# Antibody mutants against a PepSY domain-containing protein

The target is a PepSY domain-containing protein from Alphaproteobacteria: MSTAVFGLFSSFGGLVANAQTSDVEDVKNLLAAQVRDQGHTCDEPQSATKEENLSKPDEEVWDLECEDATYRVKLVPDMAAEIEKIE

The starting antibody Fv, with VH and VL each numbered sequentially: VH: EVQLVESGGGLVKPGGSLRLSCAASGFNLALHLIHWVRQAPGKGLEWVSSIFGISGLIYYADSVKGRFTISRDNSGNSLFLQMNSLRVEDTAVYYCARIGPLLPNDDSGSGFKNWGQGTLVTVSS VL: QSVLTQTPSASGTPGQRVTISCSGSRSNIGSDDVYWFQQFPGAAPQLLIYRNNNRPSGVPARFSGSKSDTSASLAISGLRSEDEAHYYCAAFVTSSRSLVFGGGTKVTVL

Predicted structure:
Amino acid sequence: MSTAVFGLFSSFGGLVANAQTSDVEDVKNLLAAQVRDQGHTCDEPQSATKEENLSKPDEEVWDLECEDATYRVKLVPDMAAEIEKIE
Amino acid sequence: EVQLVESGGGLVKPGGSLRLSCAASGFNLALHLIHWVRQAPGKGLEWVSSIFGISGLIYYADSVKGRFTISRDNSGNSLFLQMNSLRVEDTAVYYCARIGPLLPNDDSGSGFKNWGQGTLVTVSS
Amino acid sequence: QSVLTQTPSASGTPGQRVTISCSGSRSNIGSDDVYWFQQFPGAAPQLLIYRNNNRPSGVPARFSGSKSDTSASLAISGLRSEDEAHYYCAAFVTSSRSLVFGGGTKVTVL
Repeated sequence: MSTAVFGLFSSFGGLVANAQTSDVEDVKNLLAAQVRDQGHTCDEPQSATKEENLSKPDEEVWDLECEDATYRVKLVPDMAAEIEKIE
Repeated sequence: EVQLVESGGGLVKPGGSLRLSCAASGFNLALHLIHWVRQAPGKGLEWVSSIFGISGLIYYADSVKGRFTISRDNSGNSLFLQMNSLRVEDTAVYYCARIGPLLPNDDSGSGFKNWGQGTLVTVSS
Repeated sequence: QSVLTQTPSASGTPGQRVTISCSGSRSNIGSDDVYWFQQFPGAAPQLLIYRNNNRPSGVPARFSGSKSDTSASLAISGLRSEDEAHYYCAAFVTSSRSLVFGGGTKVTVL
């Protein structure tokens, strides 16, 4: 009775159960877009990690792992992001 | 095209509330320091509030602390200013602004699109 | 009651050099970078100079900024009638995460 087919026709609206993008997925996509806008490749972004030890309240440092390379992205107030390709 | 557009201004009585919006296009708000700045008629520029970075670090001018709340919707690339307990001295044009360049080697004039055109808030009986 | 002090007006004839001063303190200009904005009547401010002396793309080379100790200056060389506007200095005070402005200088072209 509780078949997947029955769930697909439910008016309970989870239909196309819009899978919410996770906070991690959002940050990954934002950083990848910025890295590409600033002239880097970033093939297939895979993960984004905040580097707490390198970050200050007004200087956020993130490592974006892409298939081609890891990019270190430093967010600085009132400046474009500083991007460094690291291995 | 890089753009900031403010909305939500209007006439409100003292003690009232108003919510301003700032819609950004052509860049991601979460990657920058974004300000609310206001200008009373015939007066200079006054900083109101800021939000910075993916972590969303927030600051307020002393004159608005406890009354105004800045917030951001990353999926909608929008910034908001909730203004409560409004006073006559809050009357101003409110701008949403990024004061620095968008890219390291600023592209063809986009640096001039760092401010919206403003939205007028009038607090009067 | 601006945090940074600017003279309220300056004037010159076309071709002249006009200099606008911006005075602050050790806690703002003495420690943090200075920004300059140009505002035409009825329009929003526009970025003119960032981080003391840098021009964004599209800003003419006749605009230059400098900073010494707790003061900053904006110079307009070869003044033109289209330079008639209000000019504001600003500093983003890192220690308090706050943006402070000068009172503005109206430049008049005679």

All structures and binding outcomes here are computed predictions, and none comes from an experiment.

## 1. What does VL R97K do to the starting design?

The mutant ranks about the same, so the start remains the current lead. In CDR-L3, arginine has no steady target contact and lysine only grazes target P57. VH S55 gains a hydrogen bond to target K50, without evident benefit.

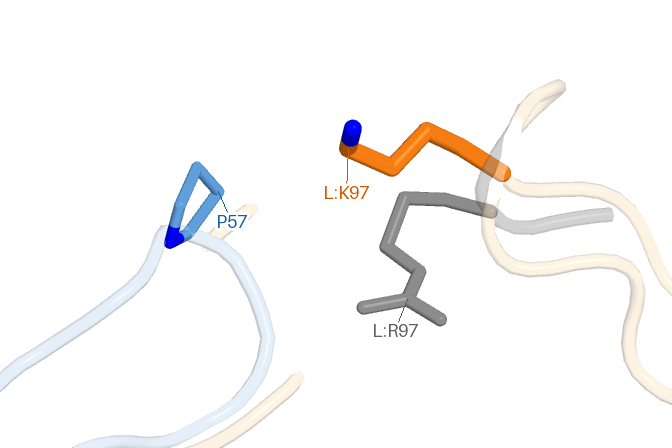
VL R97K near target P57, with the old binder laid onto the new pose, the old side chain gray, the new orange and the target blue. Throughout, dashed lines are the polar contacts of just the one model drawn; the description keeps to bonds found in a majority of the models.

## 2. How does VH I54E fare?

It ranks far lower. The CDR-H2 isoleucine nestles against target V27, L31, W62 and L75, while its backbone hydrogen-bonds to target E60. With glutamate there is no reliable pose, probably because this hydrophobic patch suits a polar side chain poorly.

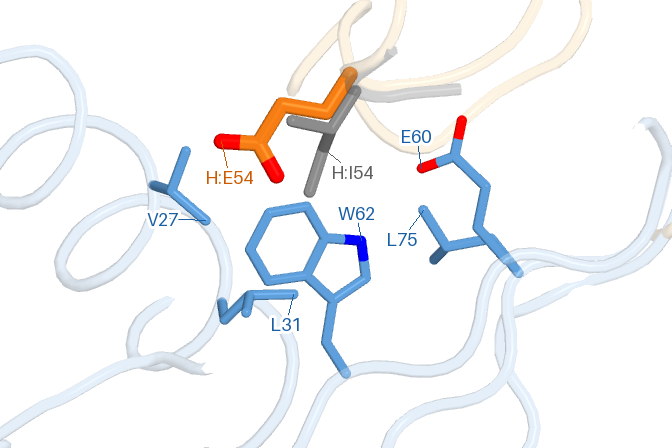
VH I54E laid onto the earlier pose, with target V27, L31, E60, W62 and L75.

## 3. What comes of VL F92W?

This mutant ranks higher and becomes the current lead. The CDR-L3 phenylalanine only brushes target P77 and D78, whereas tryptophan rests against P77. The pose shifts, bringing VH P101 and VL Y50 onto target M79. The larger ring plausibly fills space that phenylalanine leaves open.

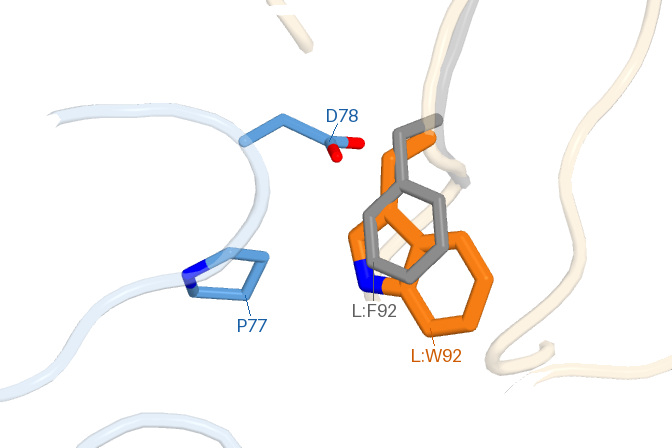
VL F92W with target P77 and D78, the old binder laid onto the new pose.

## 4. Does VH H32Q make a difference?

Yes, it ranks lower. The CDR-H1 histidine lightly touches target Q34 and M79, while glutamine keeps no steady contact and the pose moves. Such faint contacts do not readily explain the drop.

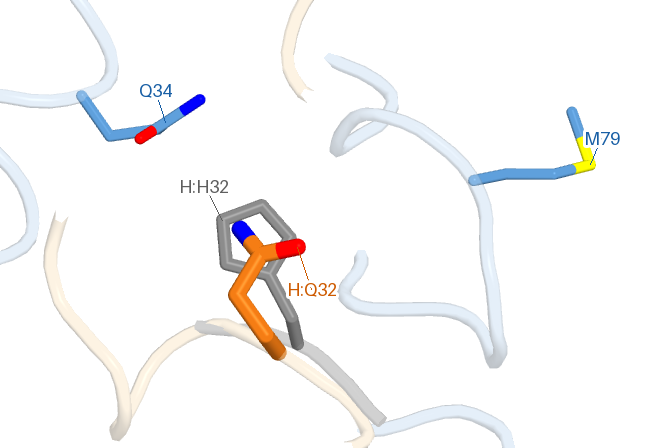
VH H32Q beside target Q34 and M79.

## 5. Where does VH F52T rank?

It ranks lower than the current lead. The CDR-H2 phenylalanine spans target D58, L75, V76 and P77, of which threonine retains only D58. In the shifted pose VL W92 gains a hydrogen bond to target D58, but VH L31 leaves target L75 and VH I54 loses its backbone bond to target E60. Threonine seems too small to bridge this surface.

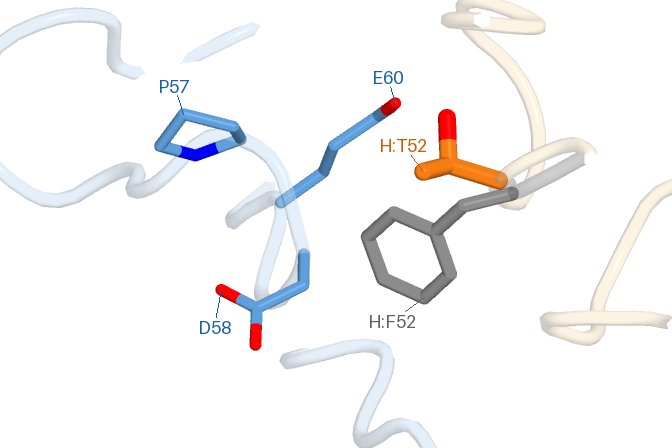
VH F52T with target P57, D58 and E60, the old binder laid onto the new pose.

## 6. What about VH F52P?

Proline ranks far lower, and the complex cannot be modelled with confidence. The mutation removes the ring that lies across target D58 and L75 to P77, and may also distort the CDR-H2 backbone.

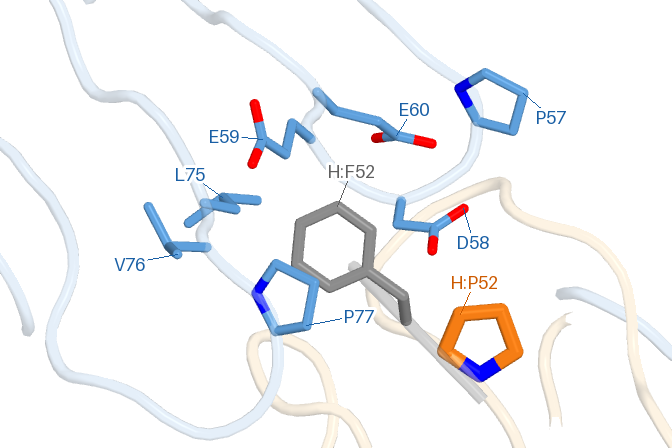
VH F52P with target P57 to E60 and L75 to P77.

## 7. What follows from VH H35Y?

The ranking is about level, so histidine stays. Both CDR-H1 side chains hydrogen-bond to target D78, and tyrosine also leans against it in a shifted pose. Either donor appears to satisfy the carboxylate.

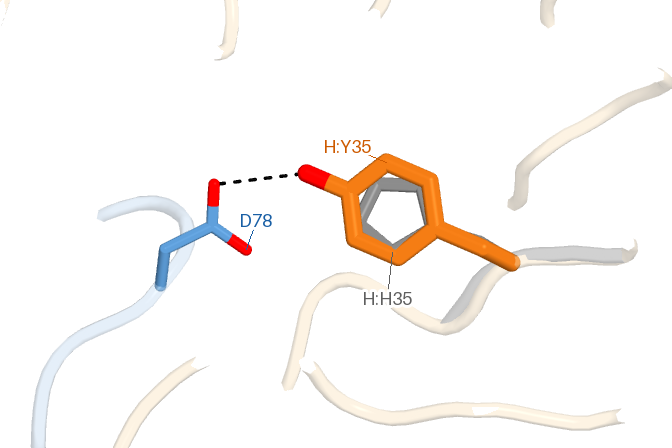
VH H35Y with target D78, the old binder laid onto the new pose.

## 8. How does VH G100A compare?

It ranks lower. The CDR-H3 glycine hardly meets target D78, while alanine presses on D78 and M79. However, the pose shifts, VH H35 loses its hydrogen bond to target D78, and VH P101 and VL Y50 come off target M79. The added methyl probably crowds a close fit.

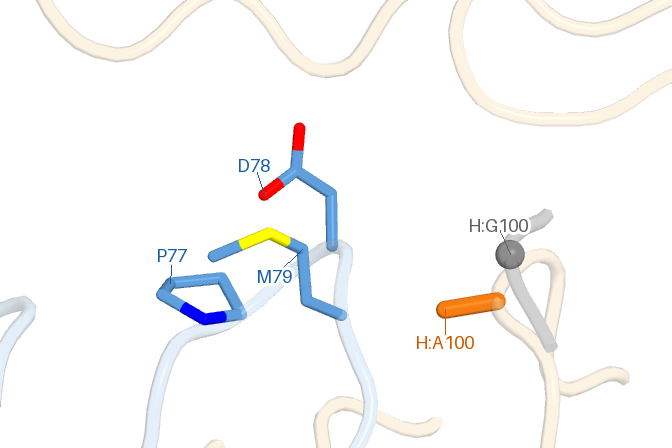
VH G100A beside target P77, D78 and M79.

## 9. What happens with VH I54S?

The mutant ranks far lower and has no dependable pose. In the current lead, this CDR-H2 isoleucine contacts target V27, L30, L31, W62 and L75. Since neutral serine fares as poorly as glutamate, lost hydrophobic bulk is the likely common cause.

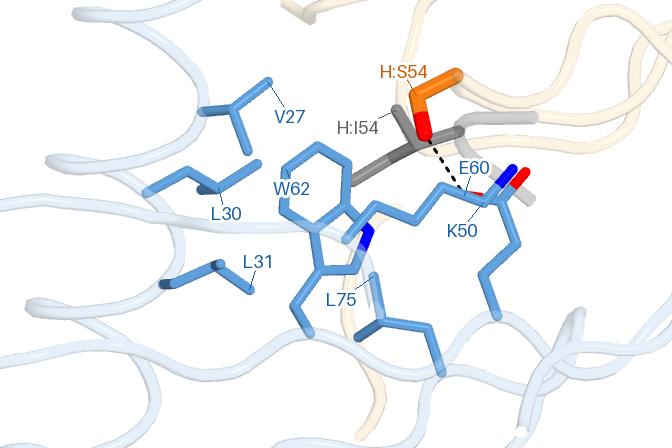
VH I54S with target V27, L30, L31, W62 and L75 among the residues drawn.

## 10. Does VH L57Y change the ranking?

Yes, it ranks higher and is carried forward. Like leucine, the CDR-H2 tyrosine lies against target P57, but it also hydrogen-bonds to target K50. As the pose adjusts, VH F52 reaches target E59 and VH Y59 bonds to the backbone of target P57. A ring tipped with a hydroxyl seems well suited to a proline with a lysine nearby.

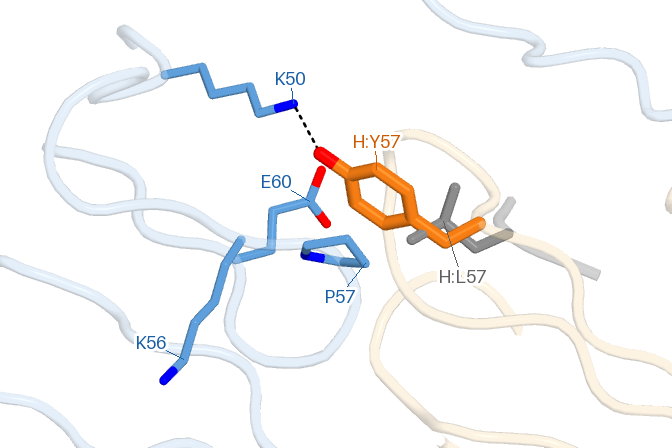
VH L57Y with target K50, K56, P57 and E60.

## 11. What is the effect of VH S55E?

It ranks about even with the current lead, which keeps serine. In CDR-H2, serine's hydrogen bonds to target K50 and E60 give way to glutamate packing against the same residues. The backbone bond to target E60 survives, which may explain the tolerance.

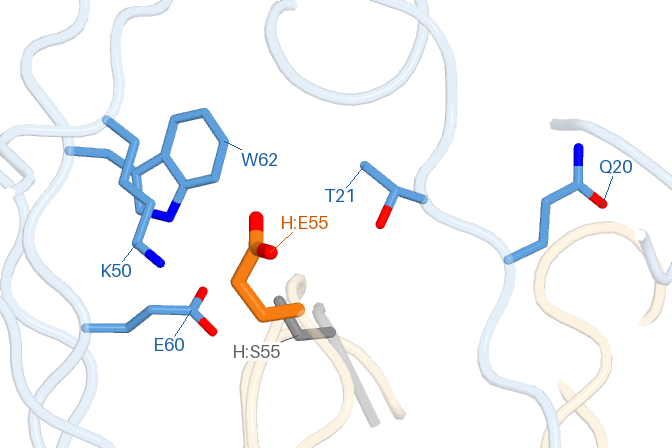
VH S55E with target Q20, T21, K50, E60 and W62.

## 12. How does VH F52Y turn out?

Tyrosine ranks lower. It keeps phenylalanine's contacts with target P57, D58, E59 and L75, trades target V76 for E60, and hydrogen-bonds to the target backbone at E59, E60 and L75. VH Y57 also reaches target E60. These gains leave the drop unexplained, though burying a hydroxyl may cost more than its bonds return.

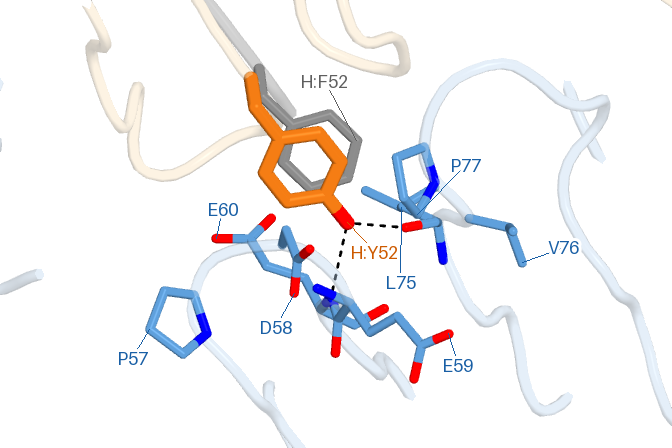
VH F52Y with target P57 to E60 and L75 to P77.

## 13. What does VH L102G do?

It ranks higher, giving a new current lead. The CDR-H3 leucine merely skims target Q34 and A80, whereas the glycine backbone hydrogen-bonds to Q34. Removing the side chain may give the loop the room or flexibility to form that bond.

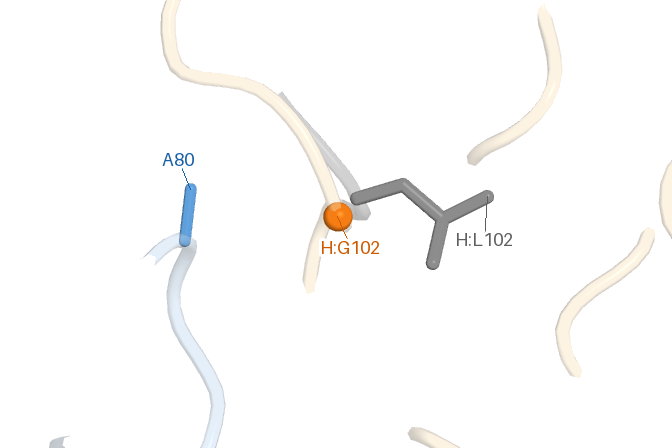
VH L102G near target A80.

## 14. Where does VL T94S land?

Its rank is essentially unchanged, and threonine is retained. In CDR-L3, a glancing contact with target D58 becomes a hydrogen bond from serine. That bond may offer little over bonding to water.

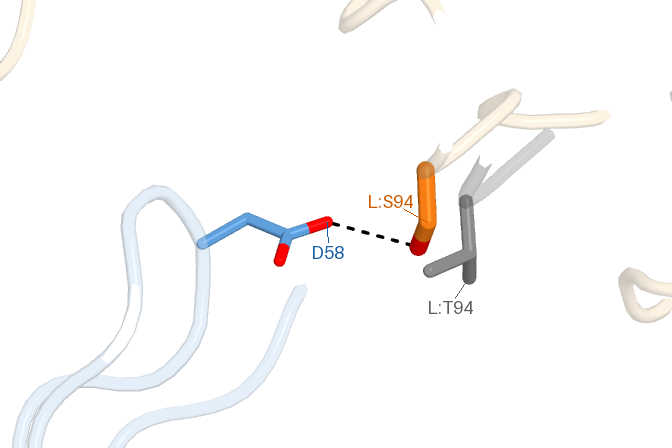
VL T94S beside target D58.

## 15. What results from VH G102Q?

The mutant ranks lower. Glutamine loses the backbone bond to target Q34 and, like leucine before it, only brushes target Q34 and A80. A polar and a nonpolar side chain both trail glycine, suggesting that space or backbone freedom matters here.

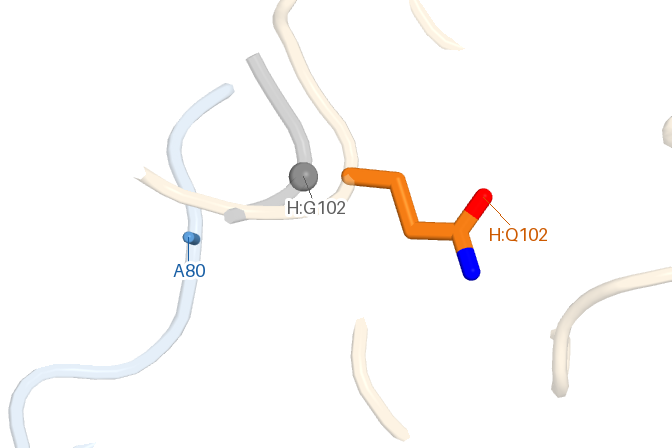
VH G102Q near target A80.

## 16. How does VH Y57L fare?

Going back to leucine ranks lower, so tyrosine stays. Contact with target P57 persists, but the hydrogen bond to target K50 disappears. VH F52 also parts from target E59, and VH I54 from target L30, suggesting that tyrosine helps seat CDR-H2 as a whole.

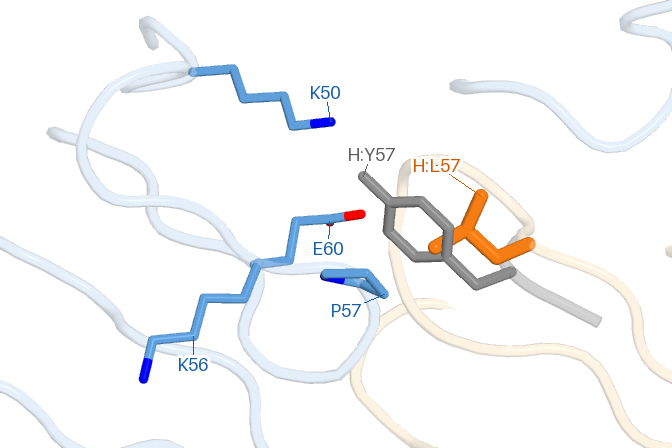
VH Y57L with target K50, K56, P57 and E60.

## Which design ranks highest overall?

The design carrying VL F92W and VH L57Y/L102G ranks far higher than the start and has a confidently predicted interface: VH: EVQLVESGGGLVKPGGSLRLSCAASGFNLALHLIHWVRQAPGKGLEWVSSIFGISGYIYYADSVKGRFTISRDNSGNSLFLQMNSLRVEDTAVYYCARIGPGLPNDDSGSGFKNWGQGTLVTVSS VL: QSVLTQTPSASGTPGQRVTISCSGSRSNIGSDDVYWFQQFPGAAPQLLIYRNNNRPSGVPARFSGSKSDTSASLAISGLRSEDEAHYYCAAWVTSSRSLVFGGGTKVTVL

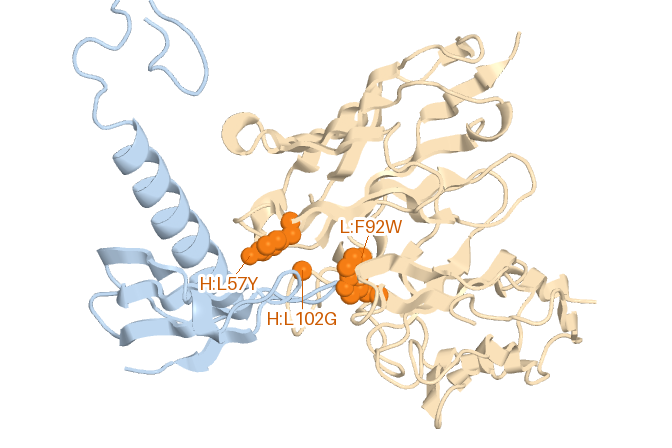
The whole final complex, with the target pale blue, the binder pale orange and the side chains that differ from the start as orange spheres.

## What does this target want from a binder?

The predictions favor a hydrophobic core in CDR-H2, with VH I54 on the patch formed by target V27, L30, L31, W62 and L75, and the plain aromatic ring of VH F52 between target P57 to E60 and L75 to V76. Beside them, tyrosine at VH 57 both covers target P57 and bonds to target K50.

Around target P77 to A80, they favor tryptophan at VL 92 and accept either histidine or tyrosine at VH 35 as a donor to target D78, while VH P101, VL Y50 and VL R51 gather on target M79. In CDR-H3, glycine is preferred at VH 100 and at VH 102, whose backbone bonds to target Q34.

The mutations to avoid, by these predictions, are polar residues at VH 54, threonine, proline or even tyrosine at VH 52, glutamine at VH 32, and added bulk at VH 100 or 102. An extra hydrogen bond or contact does not by itself promise stronger predicted binding.